Student: The target is FlgN protein from the Terrabacteria group, and its helical site mixes nonpolar side chains with glutamates. How does a nanobody cover the greasy patches without stranding those charges?

The target sequence: MELNNGYKKTYIQILIDSLNKKYTVLNELMQITIRQQNIINAEQFNDDEFMNTIALKEELINSLSELDKGFEMVYDRVREELKENGNSYQSEITSLKELVTKVTDLSVRLQVLEKTNKTGLEAVLSRKRKEIGKARISNETVANYYKNMSKRADSQSYFYDKKN

The starting binder, likewise numbered sequentially along its chain: QGQLVESGGGLVQPGGSLRLSCADAGDTFSSAIMAWYRQAPGKERELVARIFSSSFAIYADFVKGRFTISRDNAKSTLYLQMNSLKPEDTAMYYCARLDITGTPRIYWGQGTRVTVSA

Backbone model:
């Protein structure tokens, strides 16, 4: 609980703030993931540029992990508060519903694009290995990357399932 | 190109304050995500704080309200105000710029040393 000039944020406002931050980070991740699609689909696959996008996404995923700390506890306290005093929070409830929808939708869209990109990347790297005998990005690197992306997507849906 | 130059490190007593600055020569500062990282001897580099182009910030748990990240887009400068410093804050502090648009890349500064000891 944070104090600010003698005022205290409610758990509902803390949750709303956290979801707004998540939405921002997910949008940045989506932008990079769209860029990854363009790199994969380019006539010449640029290994270094793709590796740069991986480094960027890993840093942003760390930001999501920081935002997720303590999330379940805040969520549970919001549920309790709404059961007891729901009518007092009409504006916040509206904002929360909109944010949950936006975050969930963006998480799903990101997950779908990641799966498409994984298939495309595997095909591109397979062609490069046949043509020049060796791609610079290993299959293990690709597998680890998409495994971590899949774990992040599952974590994002956790909040939505508990809400429902 | 994106040269980042940190300054403001030094020796300070426990409980003291320092303000770190990071000047960015690049053209894209105002649209970039900026961050401070630190690395203590024998430890891995860790995030201290990150600030997005919209100016909202994310802090590592160990910060606990003691540090404030901010940016001045007109001066292309990132800041870290560090208060209530503890010996465990002793580390090399690095500025980072995360370029999302254009050519995706992370740029790192050379670092500035912060030593907190009696």
């Amino acid at each position: 609980m944070e104090l600010n000039n003698g005022y205290k944020k409610t758990y509902i406002q803390i949750l709303i703030d956290s979801l707004n931050k998540k939405y921002t980070v997910l949008n940045e991740l989506m932008q990079i993931t769209i860029r990854q699609q363009n790199i994969i689909n380019a006539e010449q696959f640029n290994d270094d540029e793709f590796m740069n996008t991986i480094a960027l996404k890993e840093e942003l995923i760390n930001s999501l992990s920081e935002l997720d700390k303590g999330f379940e506890m805040v969520y549970d306290r919001v549920r309790e508060e709404l059961k007891e005093n729901g009518n007092s929070y009409q504006s916040e409830i509206t904002s929360l519903k909109e944010l949950v929808t936006k975050v969930t939708d963006l998480s799903v869209r990101l997950q779908v694009l990641e799966k498409t990109n994984k298939t495309g990347l595997e095909a591109v790297l397979s062609r490069k290995r046949k043509e020049i005998g060796k791609a610079r990005i290993s299959n293990e690197t690709v597998a680890n990357y998409y495994k971590n992306m899949s774990k992040r997507a599952d974590s994002q849906s956790y909040f939505y399932d508990k809400k429902n | 190109q994106g040269q980042l130059v940190e300054s403001g490190g030094g020796l300070v007593q426990p409980g003291g304050s320092l303000r770190l600055s990071c000047a960015d020569a690049g053209d894209t500062f105002s649209s970039a995500i900026m961050a401070w990282y630190r690395q203590a001897p024998g430890k891995e580099r860790e995030l201290v704080a990150r600030i997005f182009s919209s100016s909202f910030a994310i802090y590592a748990d160990f910060v606990k309200g003691r540090f404030t990240i901010s940016r001045d887009n007109a001066k292309s400068t990132l800041y870290l105000q560090m208060n209530s410093l503890k010996p465990e804050d002793t580390a090399m502090y690095y500025c980072a710029r995360l370029d999302i648009t254009g050519t995706p890349r992370i740029y790192w500064g050379q670092g500035t040393r912060v030593t907190v000891s009696a």

Tutor: Comparing variants gives clues. Every structure and binding verdict here is predicted, not measured. Each trial mutates the template, meaning the best design so far.

Student: R50S with I106P: good idea or bad idea for binding?

Tutor: Bad idea; predicted binding drops sharply. In the template, CDR2's Arg50 forms a salt bridge with target Glu59 and hydrogen-bonds to its backbone and to Ser63. CDR3's Ile106 rests on target Ala55 and Leu56. The variant has no reliable pose, plausibly because serine lacks the charge and proline constrains the loop.

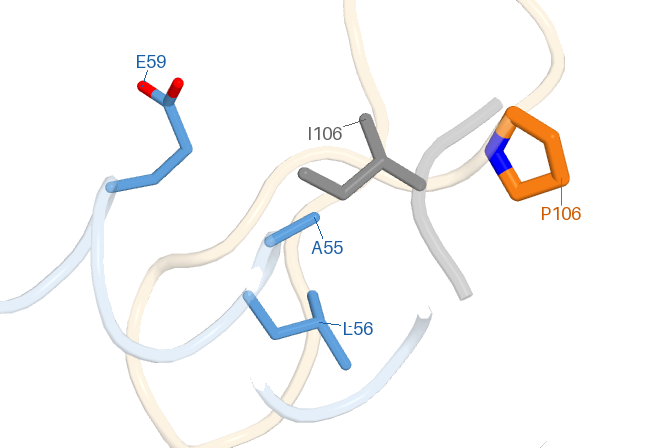
I106P laid onto the template's pose near target Ala55 and Leu56, with the old side chain gray, the new orange and target residues blue. In every panel, a dashed line is a polar contact in that particular model; the text counts only contacts that most of the models share.

Student: Any binding penalty from R50H with I106M?

Tutor: Yes, a large predicted one, with no dependable pose. Methionine stays nonpolar, but histidine is shorter than arginine and mostly neutral, so it probably cannot replace the bridge to target Glu59. Either mutation could be responsible.

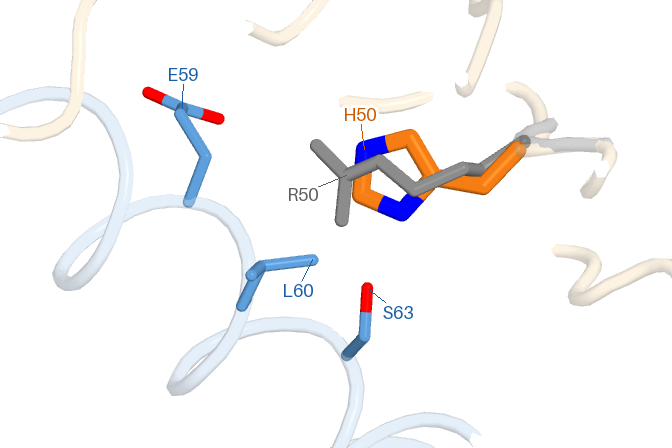
R50H laid onto the template's pose near target Glu59 and Ser63.

Student: Does I33F with P104E weaken the interaction?

Tutor: Yes, the modelled interaction weakens greatly. CDR1's Ile33 normally meets target Glu28, and CDR3's Pro104 lies against target Arg35 and Thr53. Glutamate might pair with that arginine, but no convincing complex emerges. Crowding or lost loop rigidity could be why.

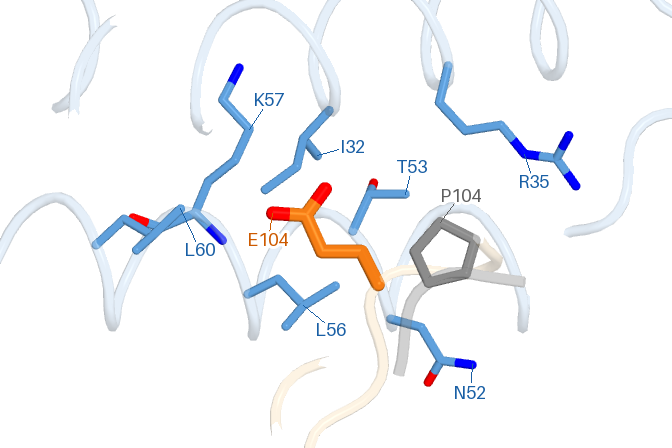
P104E laid onto the template's pose near target Arg35 and Thr53.

Student: Is I100V with T101S a good idea or a bad one?

Tutor: Good idea; predicted affinity rises substantially, and both CDR3 mutations enter the template. Ile100 touches target Gln31, Ile32 and Leu56; the smaller Val100 keeps the first two and trades Leu56 for Glu28. Binder residue 101 only grazes target Gln31 either way. Valine may seat the loop better, though neither mutation is tested alone.

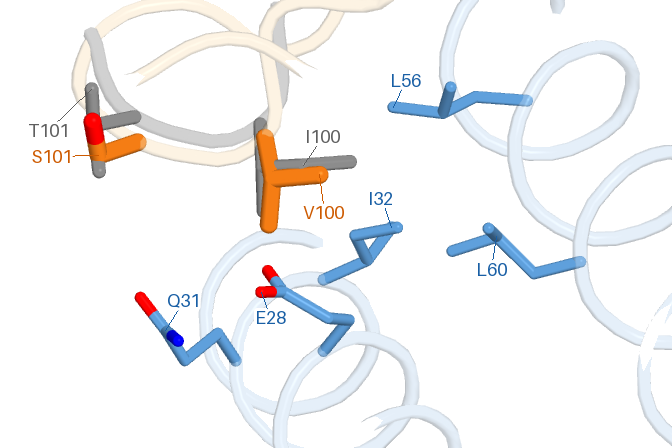
I100V and T101S beside target Glu28, Gln31 and Ile32.

Student: Is there a penalty for F56W with I106W?

Tutor: Yes, a predicted penalty, and the pose changes. CDR2's Phe56 contacts target Lys21 and Thr24, whereas Trp56 lands on target Ile32 and Arg35. Trp106 merely brushes target Leu56 and Glu59, losing isoleucine's packing. The combined bulk may not fit the original arrangement.

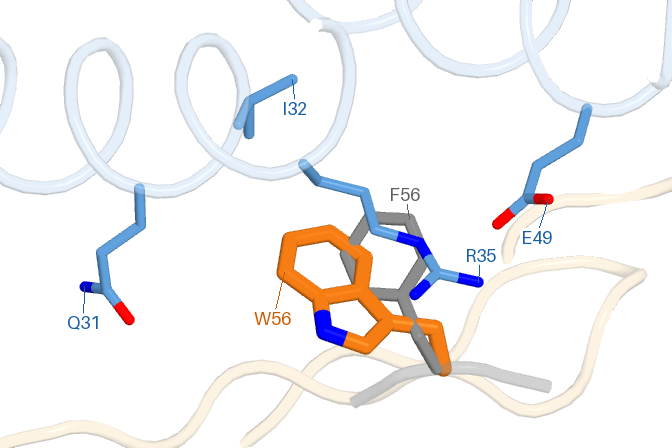
F56W near target Ile32 and Arg35, with the old binder laid onto the new pose.

Student: Does I106Y loosen the interaction?

Tutor: Yes, severely, in the prediction, leaving no trustworthy pose. The patch at target Ala55 and Leu56 seems to suit compact, branched isoleucine better than a large ring.

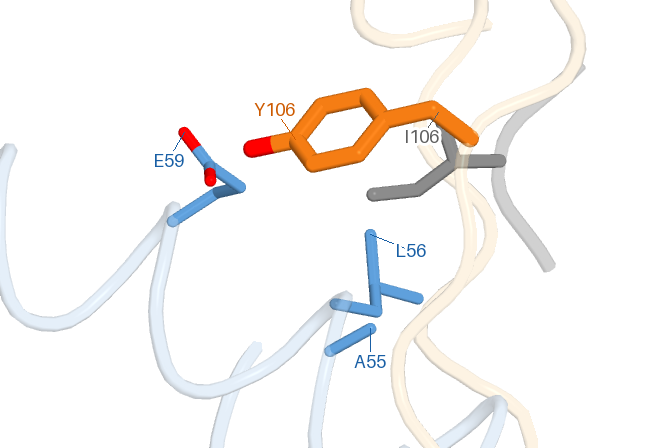
I106Y laid onto the template's pose near target Ala55 and Leu56.

Student: L98F with R105K: good or bad for binding?

Tutor: Bad; computed binding falls steeply. In CDR3, Leu98 sits against target Leu56, while Arg105 skims target Asn52 and Leu56. The new contacts are uncertain. Lysine preserves the charge, so crowding by phenylalanine is a reasonable but unproven suspect.

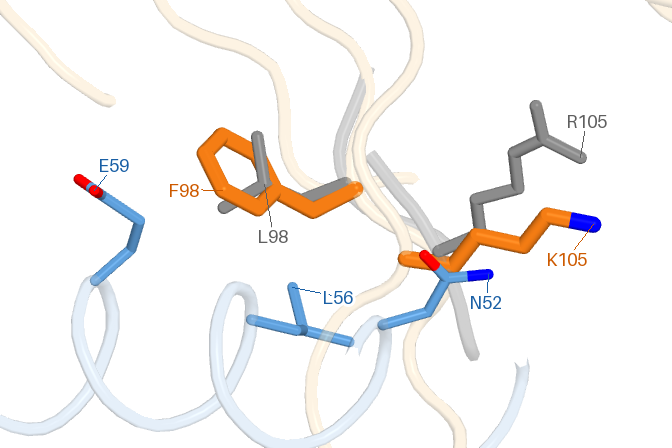
L98F and R105K laid onto the template's pose near target Asn52, Leu56 and Glu59.

Student: Any cost to I58T?

Tutor: Yes, a heavy predicted cost. CDR2's Ile58 spans target Ser63, Glu66 and Leu67, and the threonine variant cannot be placed confidently. A smaller, more polar side chain probably covers less of that surface; even glutamate has a carbon stem to pack against.

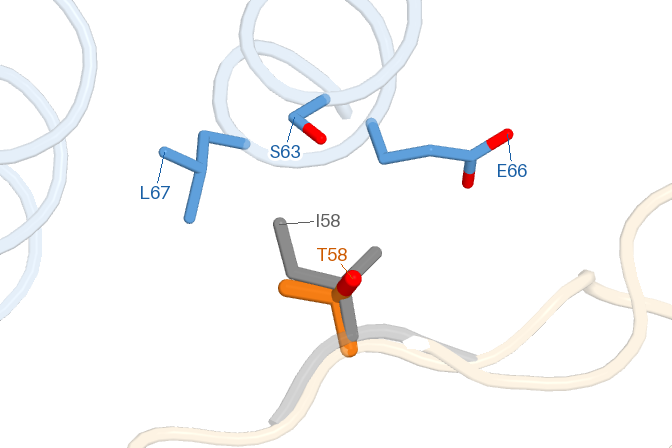
I58T laid onto the template's pose near target Ser63, Glu66 and Leu67.

Student: Do R50G and F56R weaken the interaction?

Tutor: Yes, it is predicted to be far weaker, with no settled pose. Glycine removes the side chain that bridges to target Glu59, while arginine brings positive charge where a ring lay against target Lys21. Both could hurt.

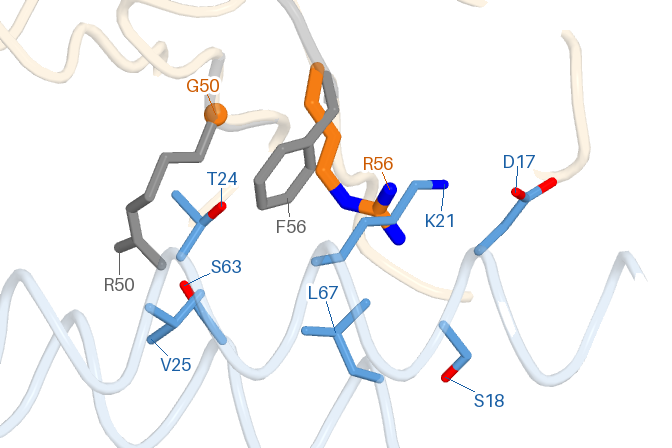
F56R and R50G laid onto the template's pose near target Lys21, Thr24 and Ser63.

Student: Good idea or bad: F56I with P104L?

Tutor: Bad; expected binding drops a long way, and the geometry is unresolved. Staying nonpolar seems insufficient. The binder may miss the flat ring against target Lys21, proline's rigidity beside target Arg35, or both.

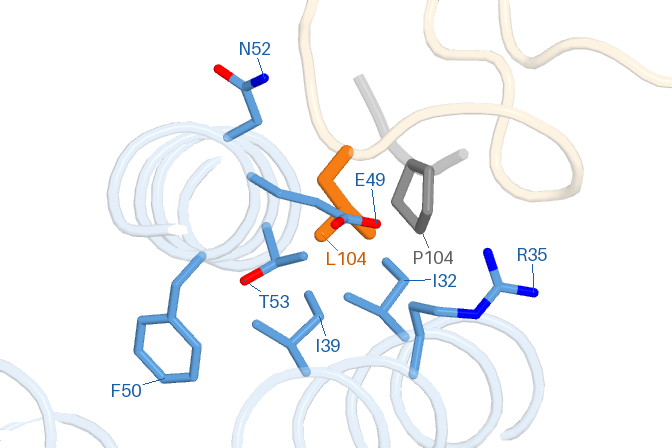
P104L laid onto the template's pose near target Ile32, Arg35 and Thr53.

Student: Any penalty from F52W with I106F?

Tutor: Yes, a large computed penalty. CDR2's Phe52 nestles against target Val25 and Leu60. Both mutations enlarge side chains that are already packed, and no clear pose results. Phe106 echoes the tyrosine trial, so Trp52 cannot be judged separately.

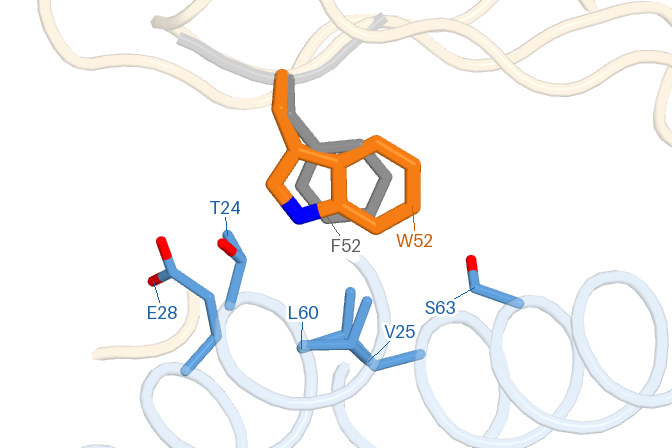
F52W laid onto the template's pose near target Val25 and Leu60.

Student: Does I58T with V100F weaken binding?

Tutor: Yes, drastically, according to the prediction, which offers no firm pose. Phenylalanine may overfill valine's place against target Glu28, Gln31 and Ile32, but I58T already does great damage alone.

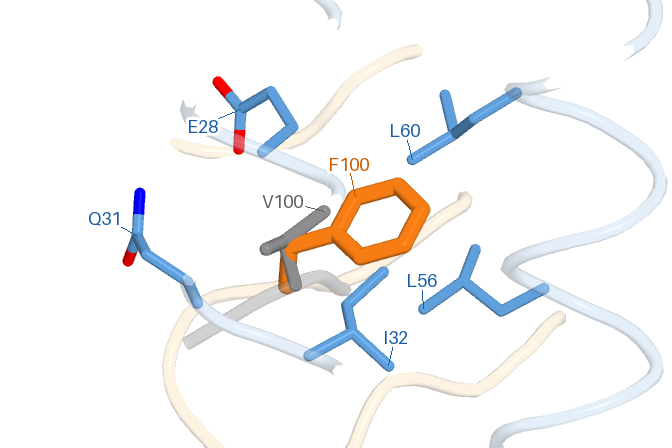
V100F laid onto the template's pose near target Glu28, Gln31 and Ile32.

Student: R105Y: good idea or bad?

Tutor: Bad idea; predicted binding drops. Tyrosine packs against target Asn52, which arginine only skims, and binder Leu98 gains contact with target Glu59. Those contacts don't explain the decline, though losing positive charge near an acidic surface might.

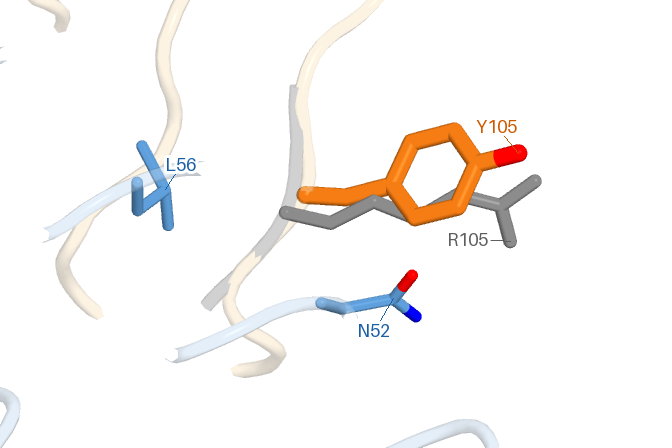
R105Y beside target Asn52 and Leu56.

Student: Does G102E carry a penalty?

Tutor: Yes, a steep predicted one. CDR3's Gly102 lightly touches target Arg35, so a salt bridge looks possible, yet the variant finds no credible pose. The loop may need glycine's small size or backbone freedom.

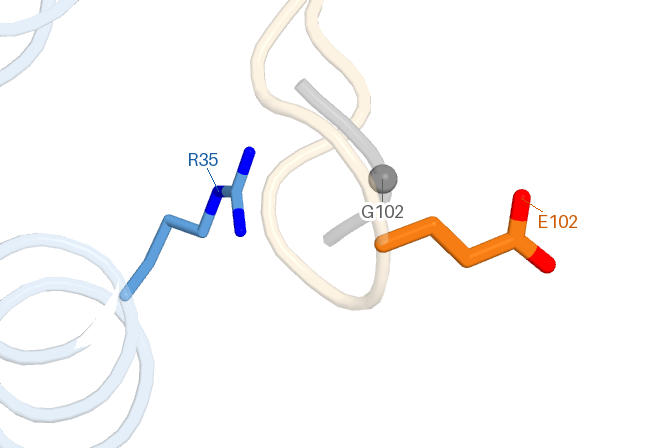
G102E beside target Arg35.

Student: Does F56W alone weaken the interaction?

Tutor: No, the modelled interaction tightens, and Trp56 joins the template. It keeps target Lys21 and exchanges Thr24 for Val25 and Leu67, suggesting that the broader ring reaches more nonpolar surface. Binder Arg50 adds a hydrogen bond to target Asn62, Phe52 meets target Ser63, and Leu98 meets target Glu59. Binder Ile33 loses target Glu28 and Ile58 loses target Leu67, but binder Asp61 no longer sits near the like-charged target Glu66. The earlier setback with F56W therefore seems to depend on its partner, I106W.

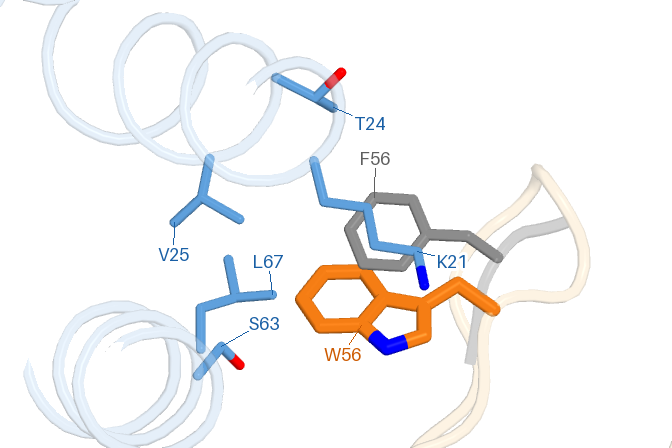
F56W beside target Lys21, Val25 and Leu67.

Student: Which design ranks highest overall?

Tutor: The one carrying F56W, I100V and T101S, predicted to bind far better than the start, with a confidently modelled interface.

Its sequence: QGQLVESGGGLVQPGGSLRLSCADAGDTFSSAIMAWYRQAPGKERELVARIFSSSWAIYADFVKGRFTISRDNAKSTLYLQMNSLKPEDTAMYYCARLDVSGTPRIYWGQGTRVTVSA

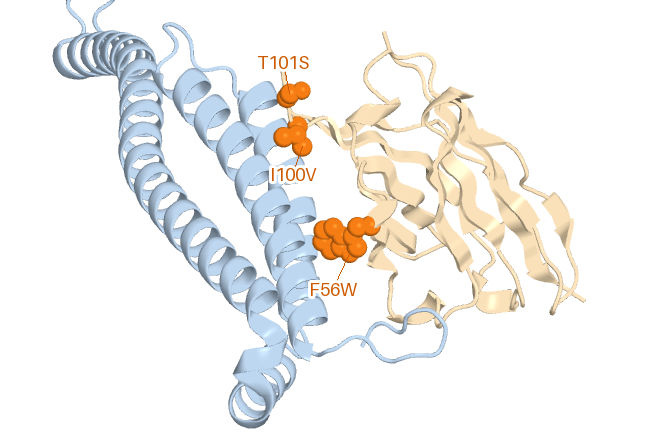
The final complex, target pale blue and binder pale orange, with side chains that differ from the start as orange spheres.

Student: So what does this target want from a binder?

Tutor: The predictions favor a polar anchor surrounded by closely fitted packing. Binder Arg50 and framework Tyr37 hydrogen-bond to target Glu59, with arginine supplying the opposite charge. In CDR2, aromatic Phe52 and Trp56 cover target Val25, and nonpolar Ile58 lies across target Ser63 and Glu66. In CDR3, aliphatic Leu98 and Ile106 hold target Leu56, while small Val100, accompanied by Ser101, meets target Ile32 alongside Pro104.

Single mutations argue against threonine at binder position 58, glutamate at 102, and tyrosine at 105 or 106. Replacing Arg50 or Pro104, or enlarging Leu98 or Val100, also looks unfavorable, although that evidence comes only from paired mutations.